# Tuning a nanobody against a SnoaL-like domain protein

The target was a SnoaL-like domain protein from Gammaproteobacteria.

Target sequence: MTDQIDTADHILELERMTSRLLATGDVDKMMEYMAEDVKLLNPGMELLVGNHHEKEGLEAARDTEGLDMSFQPTGAEISSSGDMAFAYGEISMKLPDGSQQTEKYVTIWRKKHGKWQVVLQARNANE

Starting nanobody, numbered sequentially along the chain: QVQLVESGGGLVQAGGSLRLSCTASGRTIDYYDMAWFRQAPGKEREFLATVKALDGSTYYMDSVKGRFTISRDKGKNTVYLQMDSLKPEDTAVYYCTATHEQYPGIEYWGQGTQVTVSS

In silico complex, binder last:
Amino acid sequence: MTDQIDTADHILELERMTSRLLATGDVDKMMEYMAEDVKLLNPGMELLVGNHHEKEGLEAARDTEGLDMSFQPTGAEISSSGDMAFAYGEISMKLPDGSQQTEKYVTIWRKKHGKWQVVLQARNANE
Amino acid sequence: QVQLVESGGGLVQAGGSLRLSCTASGRTIDYYDMAWFRQAPGKEREFLATVKALDGSTYYMDSVKGRFTISRDKGKNTVYLQMDSLKPEDTAVYYCTATHEQYPGIEYWGQGTQVTVSS
């Protein structure tokens, strides 16, 4: 087994890939990148822990007529040990009432047993 | 999609009680904060009470605290509003709502049920 050092560009590619999965509504594949105990920090509400919250939430959003969500990663940084990283970017949402919201976000990635998964997501409203 | 159907409204004398029910279909209420609102004729819609999806904690507006009780039965996918010590000023159309715990832009409203409290 060769030692491999991942880079911030690799983390950005993971973010871009999951952004495409969101756009196509492929929630099952997105969940492969979410830790079982992921922490979800959403604006104006209490902390949610557990990827079942994210799975149900993404399915509910995908299945809600008039709701569109997308995100675009801006940048990423990786730890010197190569097993922790963060990425950040912007979120756009069109709501069923026709209104538009924008947010900024950060994801924390952790590599465990050769696999990168999101362990924390935070969203912060621009308004 | 979630559909909410309220029932249990009607005519009641002051001091009486009613229990409103709101049954959800389409998705489980386990991931939704459930709430009750009311709207009297010529008045703005008024929030009354909520029960949180995550931990079942409740919050009540002062106007109904101690008289109204919100509760849920996850097995029946139903939320209730027990209304005691009713007053004529409680006369209104009562609405059930479901707001997604993670995405509050995902929100559903029932069509409402009339409560009329006579003096």

All structures, and all gains, losses and ties in binding, were computed rather than measured.

## Round 1

The variant with proline in place of the binder's Ile106 was predicted to lose much of its affinity. In the starting design, this CDR3 isoleucine lay against the target's Ala60, Ala61 and Leu67. The variant could not be placed reliably on the target, so its contacts were unknown. Proline is shorter and restricts the backbone, and it may have disturbed both the packing and the loop. The starting design remained the current lead.

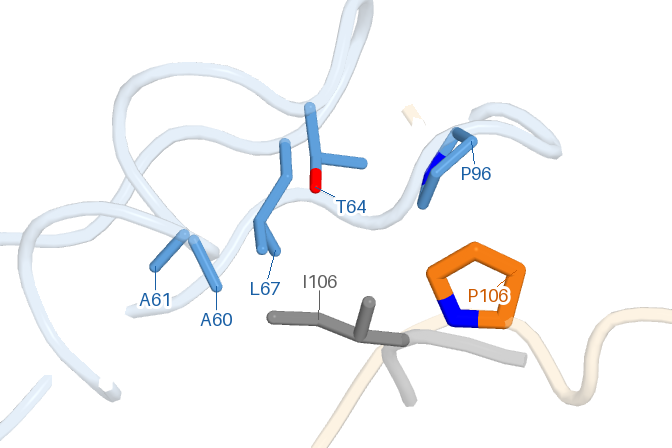
Proline (orange) in place of Ile106 (gray), with the target's Ala60, Ala61 and Leu67 in blue. Here and below, any dashes link polar atoms that lie close in one sampled model; the text counts only contacts that most of the models share.

## Round 2

Isoleucine in place of Pro104, also in CDR3, made predicted binding neither tighter nor looser. Proline had rested on the target's Met45, whereas isoleucine found no lasting partner. That contact seemed dispensable in this design, and proline was retained.

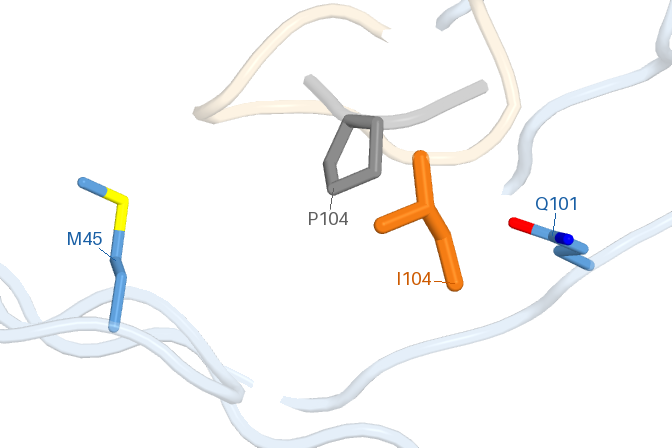
Isoleucine in place of Pro104, near the target's Met45 and Gln101.

## Round 3

With valine in place of Arg27 in CDR1, the binder was expected to associate about as readily as the current lead. Arginine had formed salt bridges with the target's Glu56 and Asp63 and touched Ala60, while valine made no consistent contact. Charged groups must shed water to pair, which may explain why the bridges counted for little. Arginine stayed.

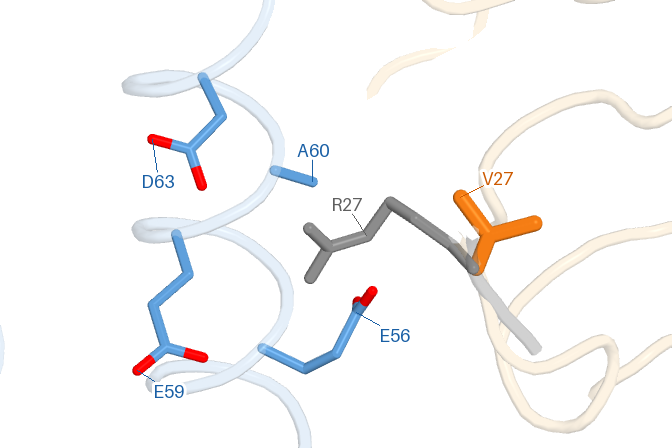
Valine in place of Arg27, with the target's Glu56, Ala60 and Asp63.

## Round 4

The variant with methionine in place of Tyr103 in CDR3 was predicted to keep roughly the current lead's affinity. Both side chains packed against the target's Gly57 and Met69, although some neighbouring contacts shifted. A long, flexible hydrophobic chain could apparently stand in for the ring, but the change was not adopted.

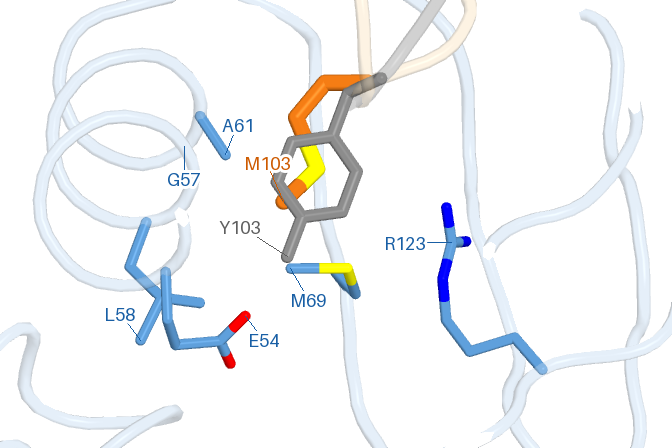
Methionine in place of Tyr103, with the target's Gly57, Met69 and Arg123.

## Round 5

Phenylalanine in place of Leu54 in CDR2 made the nanobody a tighter binder in the predictions. Leucine had reached only the target's Leu48, while the ring covered Glu46 as well. Broader packing on this target loop probably outweighed the loss of a hydrogen bond between the binder's Glu101 and the target's His53. This variant became the current lead.

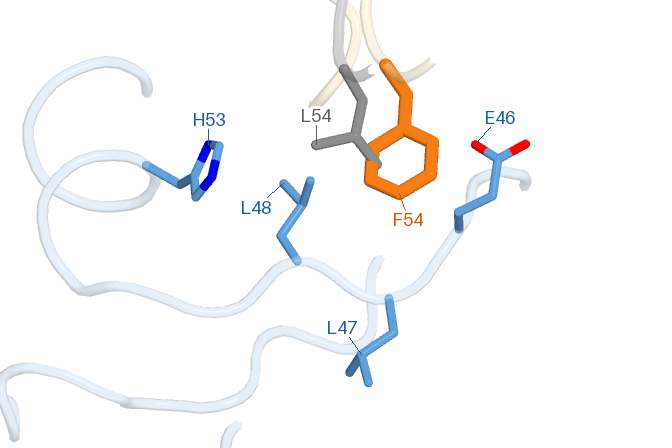
Phenylalanine in place of Leu54, beside the target's Glu46 and Leu48.

## Round 6

With tyrosine in place of the new Phe54, the binder was expected to associate less readily. Both rings met the target's Glu46 and Leu48, so the local contacts did not explain the decline. The added hydroxyl may have been costly to bury without a hydrogen-bonding partner. Phenylalanine was kept.

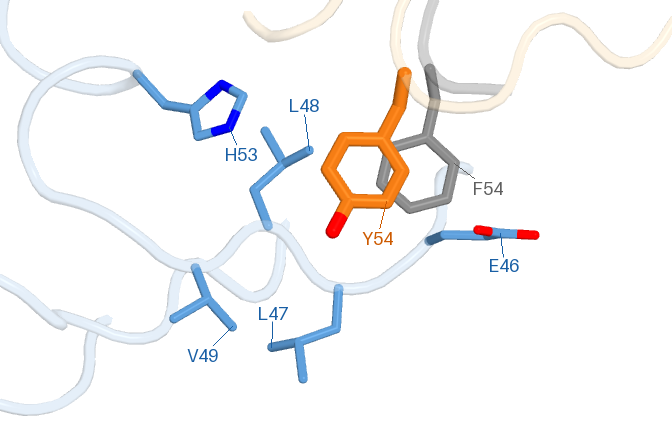
Tyrosine in place of Phe54, with the target's Glu46, Leu48 and His53.

## Round 7

The variant with glycine in place of Tyr31 in CDR1 was predicted to have about the same affinity as the current lead. Tyrosine had leaned on the target's Glu56, which glycine only grazed. The binder's His100 now packed against the target's Glu56 and Ala60, and its Tyr103 gained a hydrogen bond to the target's Glu54, perhaps offsetting losses here and elsewhere. The change was set aside.

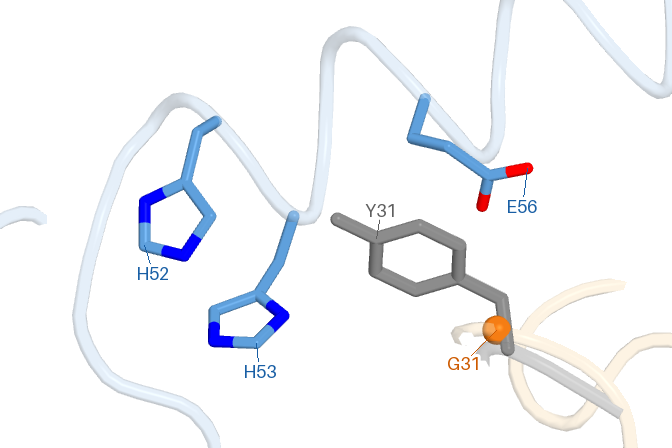
Glycine in place of Tyr31, near the target's His52, His53 and Glu56.

## Round 8

Threonine in place of the binder's Tyr103 loosened predicted binding. In the current lead, tyrosine lay against the target's Gly57, Met69 and Arg123, but threonine scarcely reached that surface. Since methionine had been tolerated, the likely shortcoming was length rather than the missing aromatic ring. Tyrosine remained.

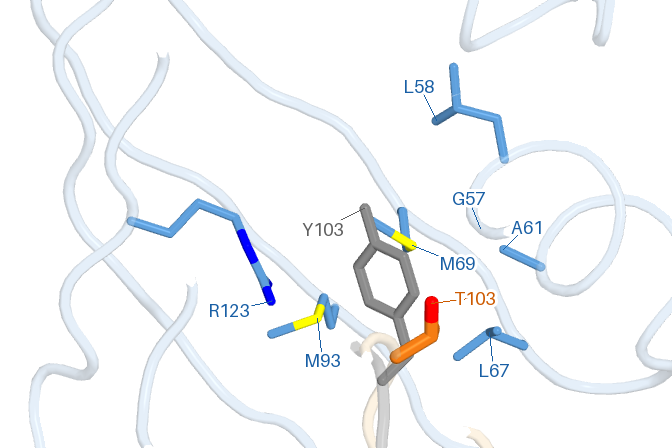
Threonine in place of Tyr103, with the target's Gly57, Met69 and Arg123.

## Round 9

With valine in place of Ile106, the binder was expected to associate less readily. Valine preserved the contacts with the target's helical Ala60 and Ala61 but fell short of Leu67. Isoleucine's extra carbon apparently helped it span this hydrophobic patch, and the current lead stood.

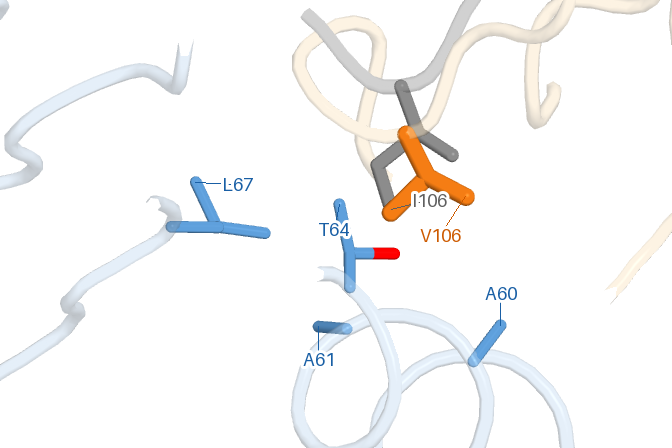
Valine in place of Ile106, with the target's Ala60, Ala61 and Leu67.

## Round 10

The variant with serine in place of Asp55 in CDR2 was predicted to gain affinity. Aspartate had held a negative charge close to the target's Glu46, whereas the small, neutral serine only brushed it. Relief of repulsion was the simplest explanation, though the binder's Tyr31 also gained packing and a hydrogen bond with the target's His53. Ser55 joined Phe54 in the current lead.

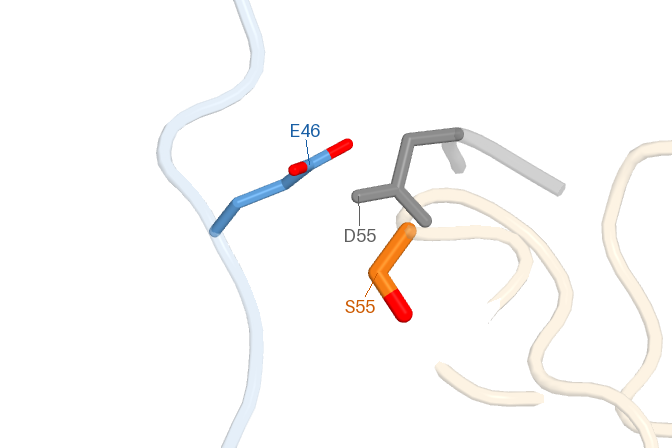
Serine in place of Asp55, beside the target's Glu46.

## Round 11

Arginine in place of Tyr32 in CDR1 made predicted binding far looser. Tyrosine had only skimmed the target's Glu56 and Ala60, and the variant yielded no trustworthy bound structure. Such light contacts could not explain so large a loss. The ring may instead have supported the binder's own loops. The change was discarded.

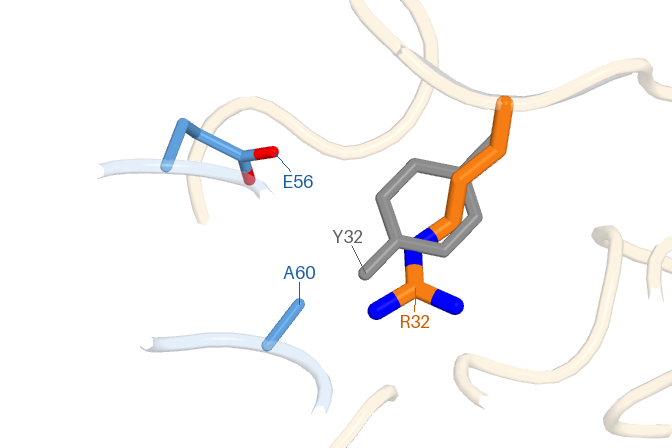
Arginine in place of Tyr32, overlaid on the earlier design's pose near the target's Glu56 and Ala60.

## Round 12

With valine in place of Glu101 in CDR3, the binder was expected to associate more readily. Both residues touched the target's Met45, and no new contact appeared. The benefit probably came from setting a compact, nonpolar side chain against methionine and removing a charge that was costly to shield from water. Val101 was carried forward with Phe54 and Ser55.

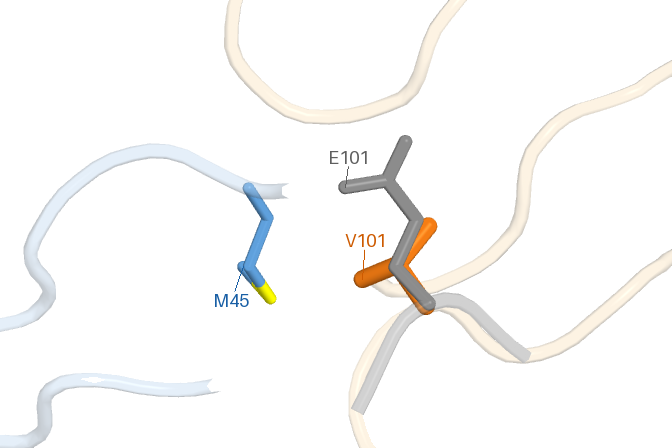
Valine in place of Glu101, beside the target's Met45.

## Round 13

The variant with asparagine in place of the binder's Pro104 was predicted to lose affinity. By now, proline sat against the target's Met93, Leu95 and Gln101, and asparagine kept only a faint contact with the last of these. A polar amide probably suited this largely hydrophobic patch poorly. The earlier tie with isoleucine had involved a nonpolar residue, in a design where proline lacked these contacts. Proline stayed.

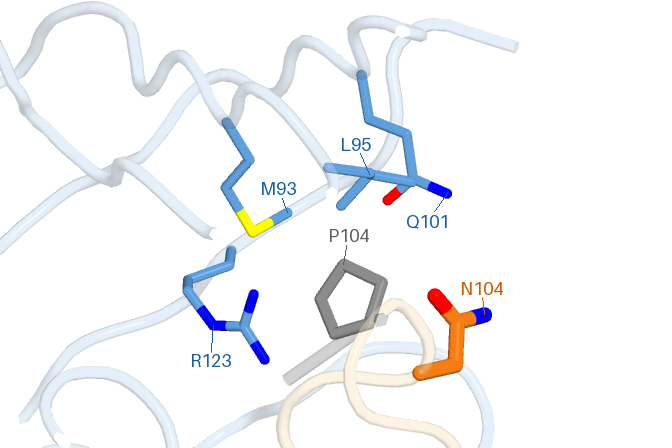
Asparagine in place of Pro104, with the target's Met93, Leu95 and Gln101.

## Round 14

Leucine in place of Val101 made the nanobody a looser binder in the predictions. Leucine still met the target's Met45, but the backbone of the binder's Ser55 lost a hydrogen bond that it had been making to the target's Glu46. The larger side chain may have nudged the binder away from this loop. Valine was retained.

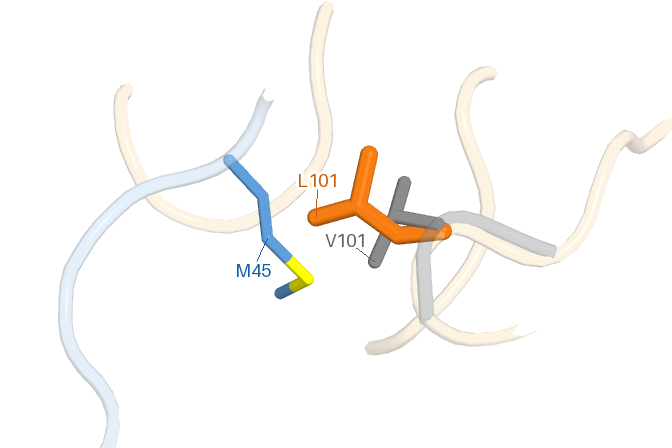
Leucine in place of Val101, beside the target's Met45.

## Round 15

With alanine in place of Tyr103, the binder was expected to associate less readily. Tyrosine had hydrogen-bonded to the target's Glu54 and nestled among Gly57, Leu58, Met69 and Arg123, of which alanine reached only Gly57. The binder's adjacent Gln102 also lost its hydrogen bond to the backbone of the target's His53. As with threonine, a short side chain seemed to leave the site underfilled, and the change was dropped.

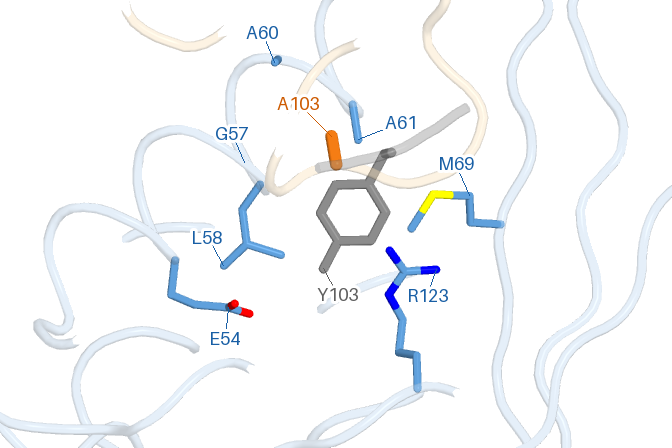
Alanine in place of Tyr103, with the target's Glu54, Gly57, Leu58, Met69 and Arg123.

## Round 16

The variant with lysine in place of the binder's Tyr31 was predicted to lose affinity. Tyrosine had packed against the target's His53 and Glu56 and hydrogen-bonded to the histidine. Lysine formed a salt bridge with Glu56 and a hydrogen bond to the His53 backbone, but gave up the packing on His53, while the binder's Gln102 lost its own bond to that backbone. Because glycine had been tolerated in an earlier design, the cost may have come from accommodating lysine as much as from losing the ring. The current lead was unchanged.

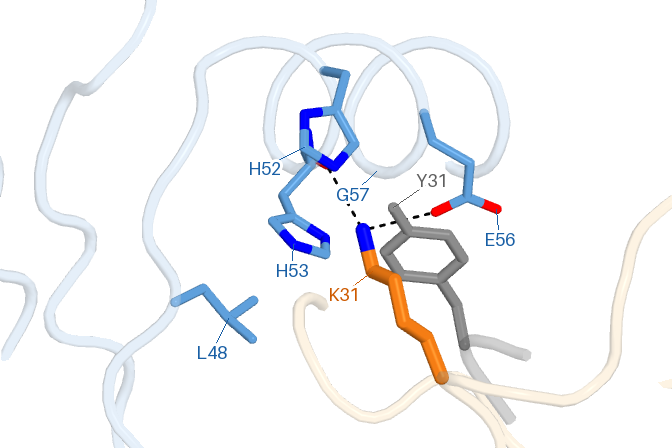
Lysine in place of Tyr31, with the target's His53 and Glu56.

## The final design and what the predictions favored

The best design came from round 12 and carried phenylalanine in place of Leu54, serine in place of Asp55 and valine in place of Glu101. It was predicted to bind far better than the starting nanobody, and its interface was modelled with confidence.

Final sequence: QVQLVESGGGLVQAGGSLRLSCTASGRTIDYYDMAWFRQAPGKEREFLATVKAFSGSTYYMDSVKGRFTISRDKGKNTVYLQMDSLKPEDTAVYYCTATHVQYPGIEYWGQGTQVTVSS

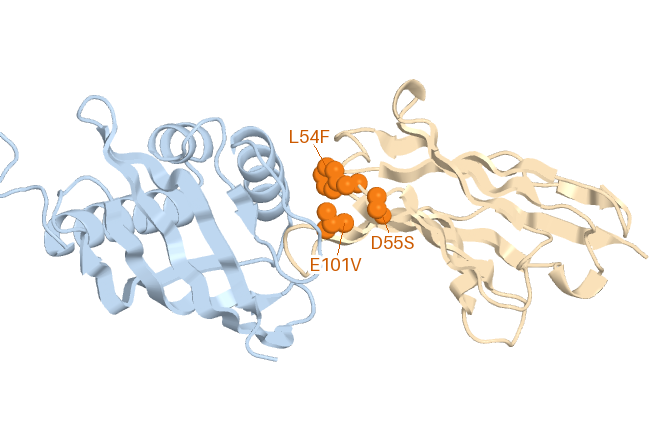
The final complex, with the target pale blue, the binder pale orange and the side chains that differ from the start as orange spheres.

All the retained changes faced the target loop bearing Met45, Glu46 and Leu48. There, the predictions favored phenylalanine over leucine or tyrosine at binder position 54, neutral serine over aspartate at 55, and compact valine over glutamate or leucine at 101.

CDR3 carried much of the remaining interface. The predictions favored a long side chain such as tyrosine or methionine at 103, a nonpolar residue such as proline at 104, and isoleucine at 106 to reach the target's Leu67. The binder's Gln102 also made hydrogen bonds to the target but was never varied. In CDR1, Arg27 and Tyr31 seemed less essential than their contacts suggested, while Tyr32 may have mattered more.

The predictions argued against acidic residues facing the target's Met45 and Glu46, short side chains at binder position 103, asparagine at 104, valine at 106 and lysine at 31. They were least favorable to proline at 106 and arginine at 32.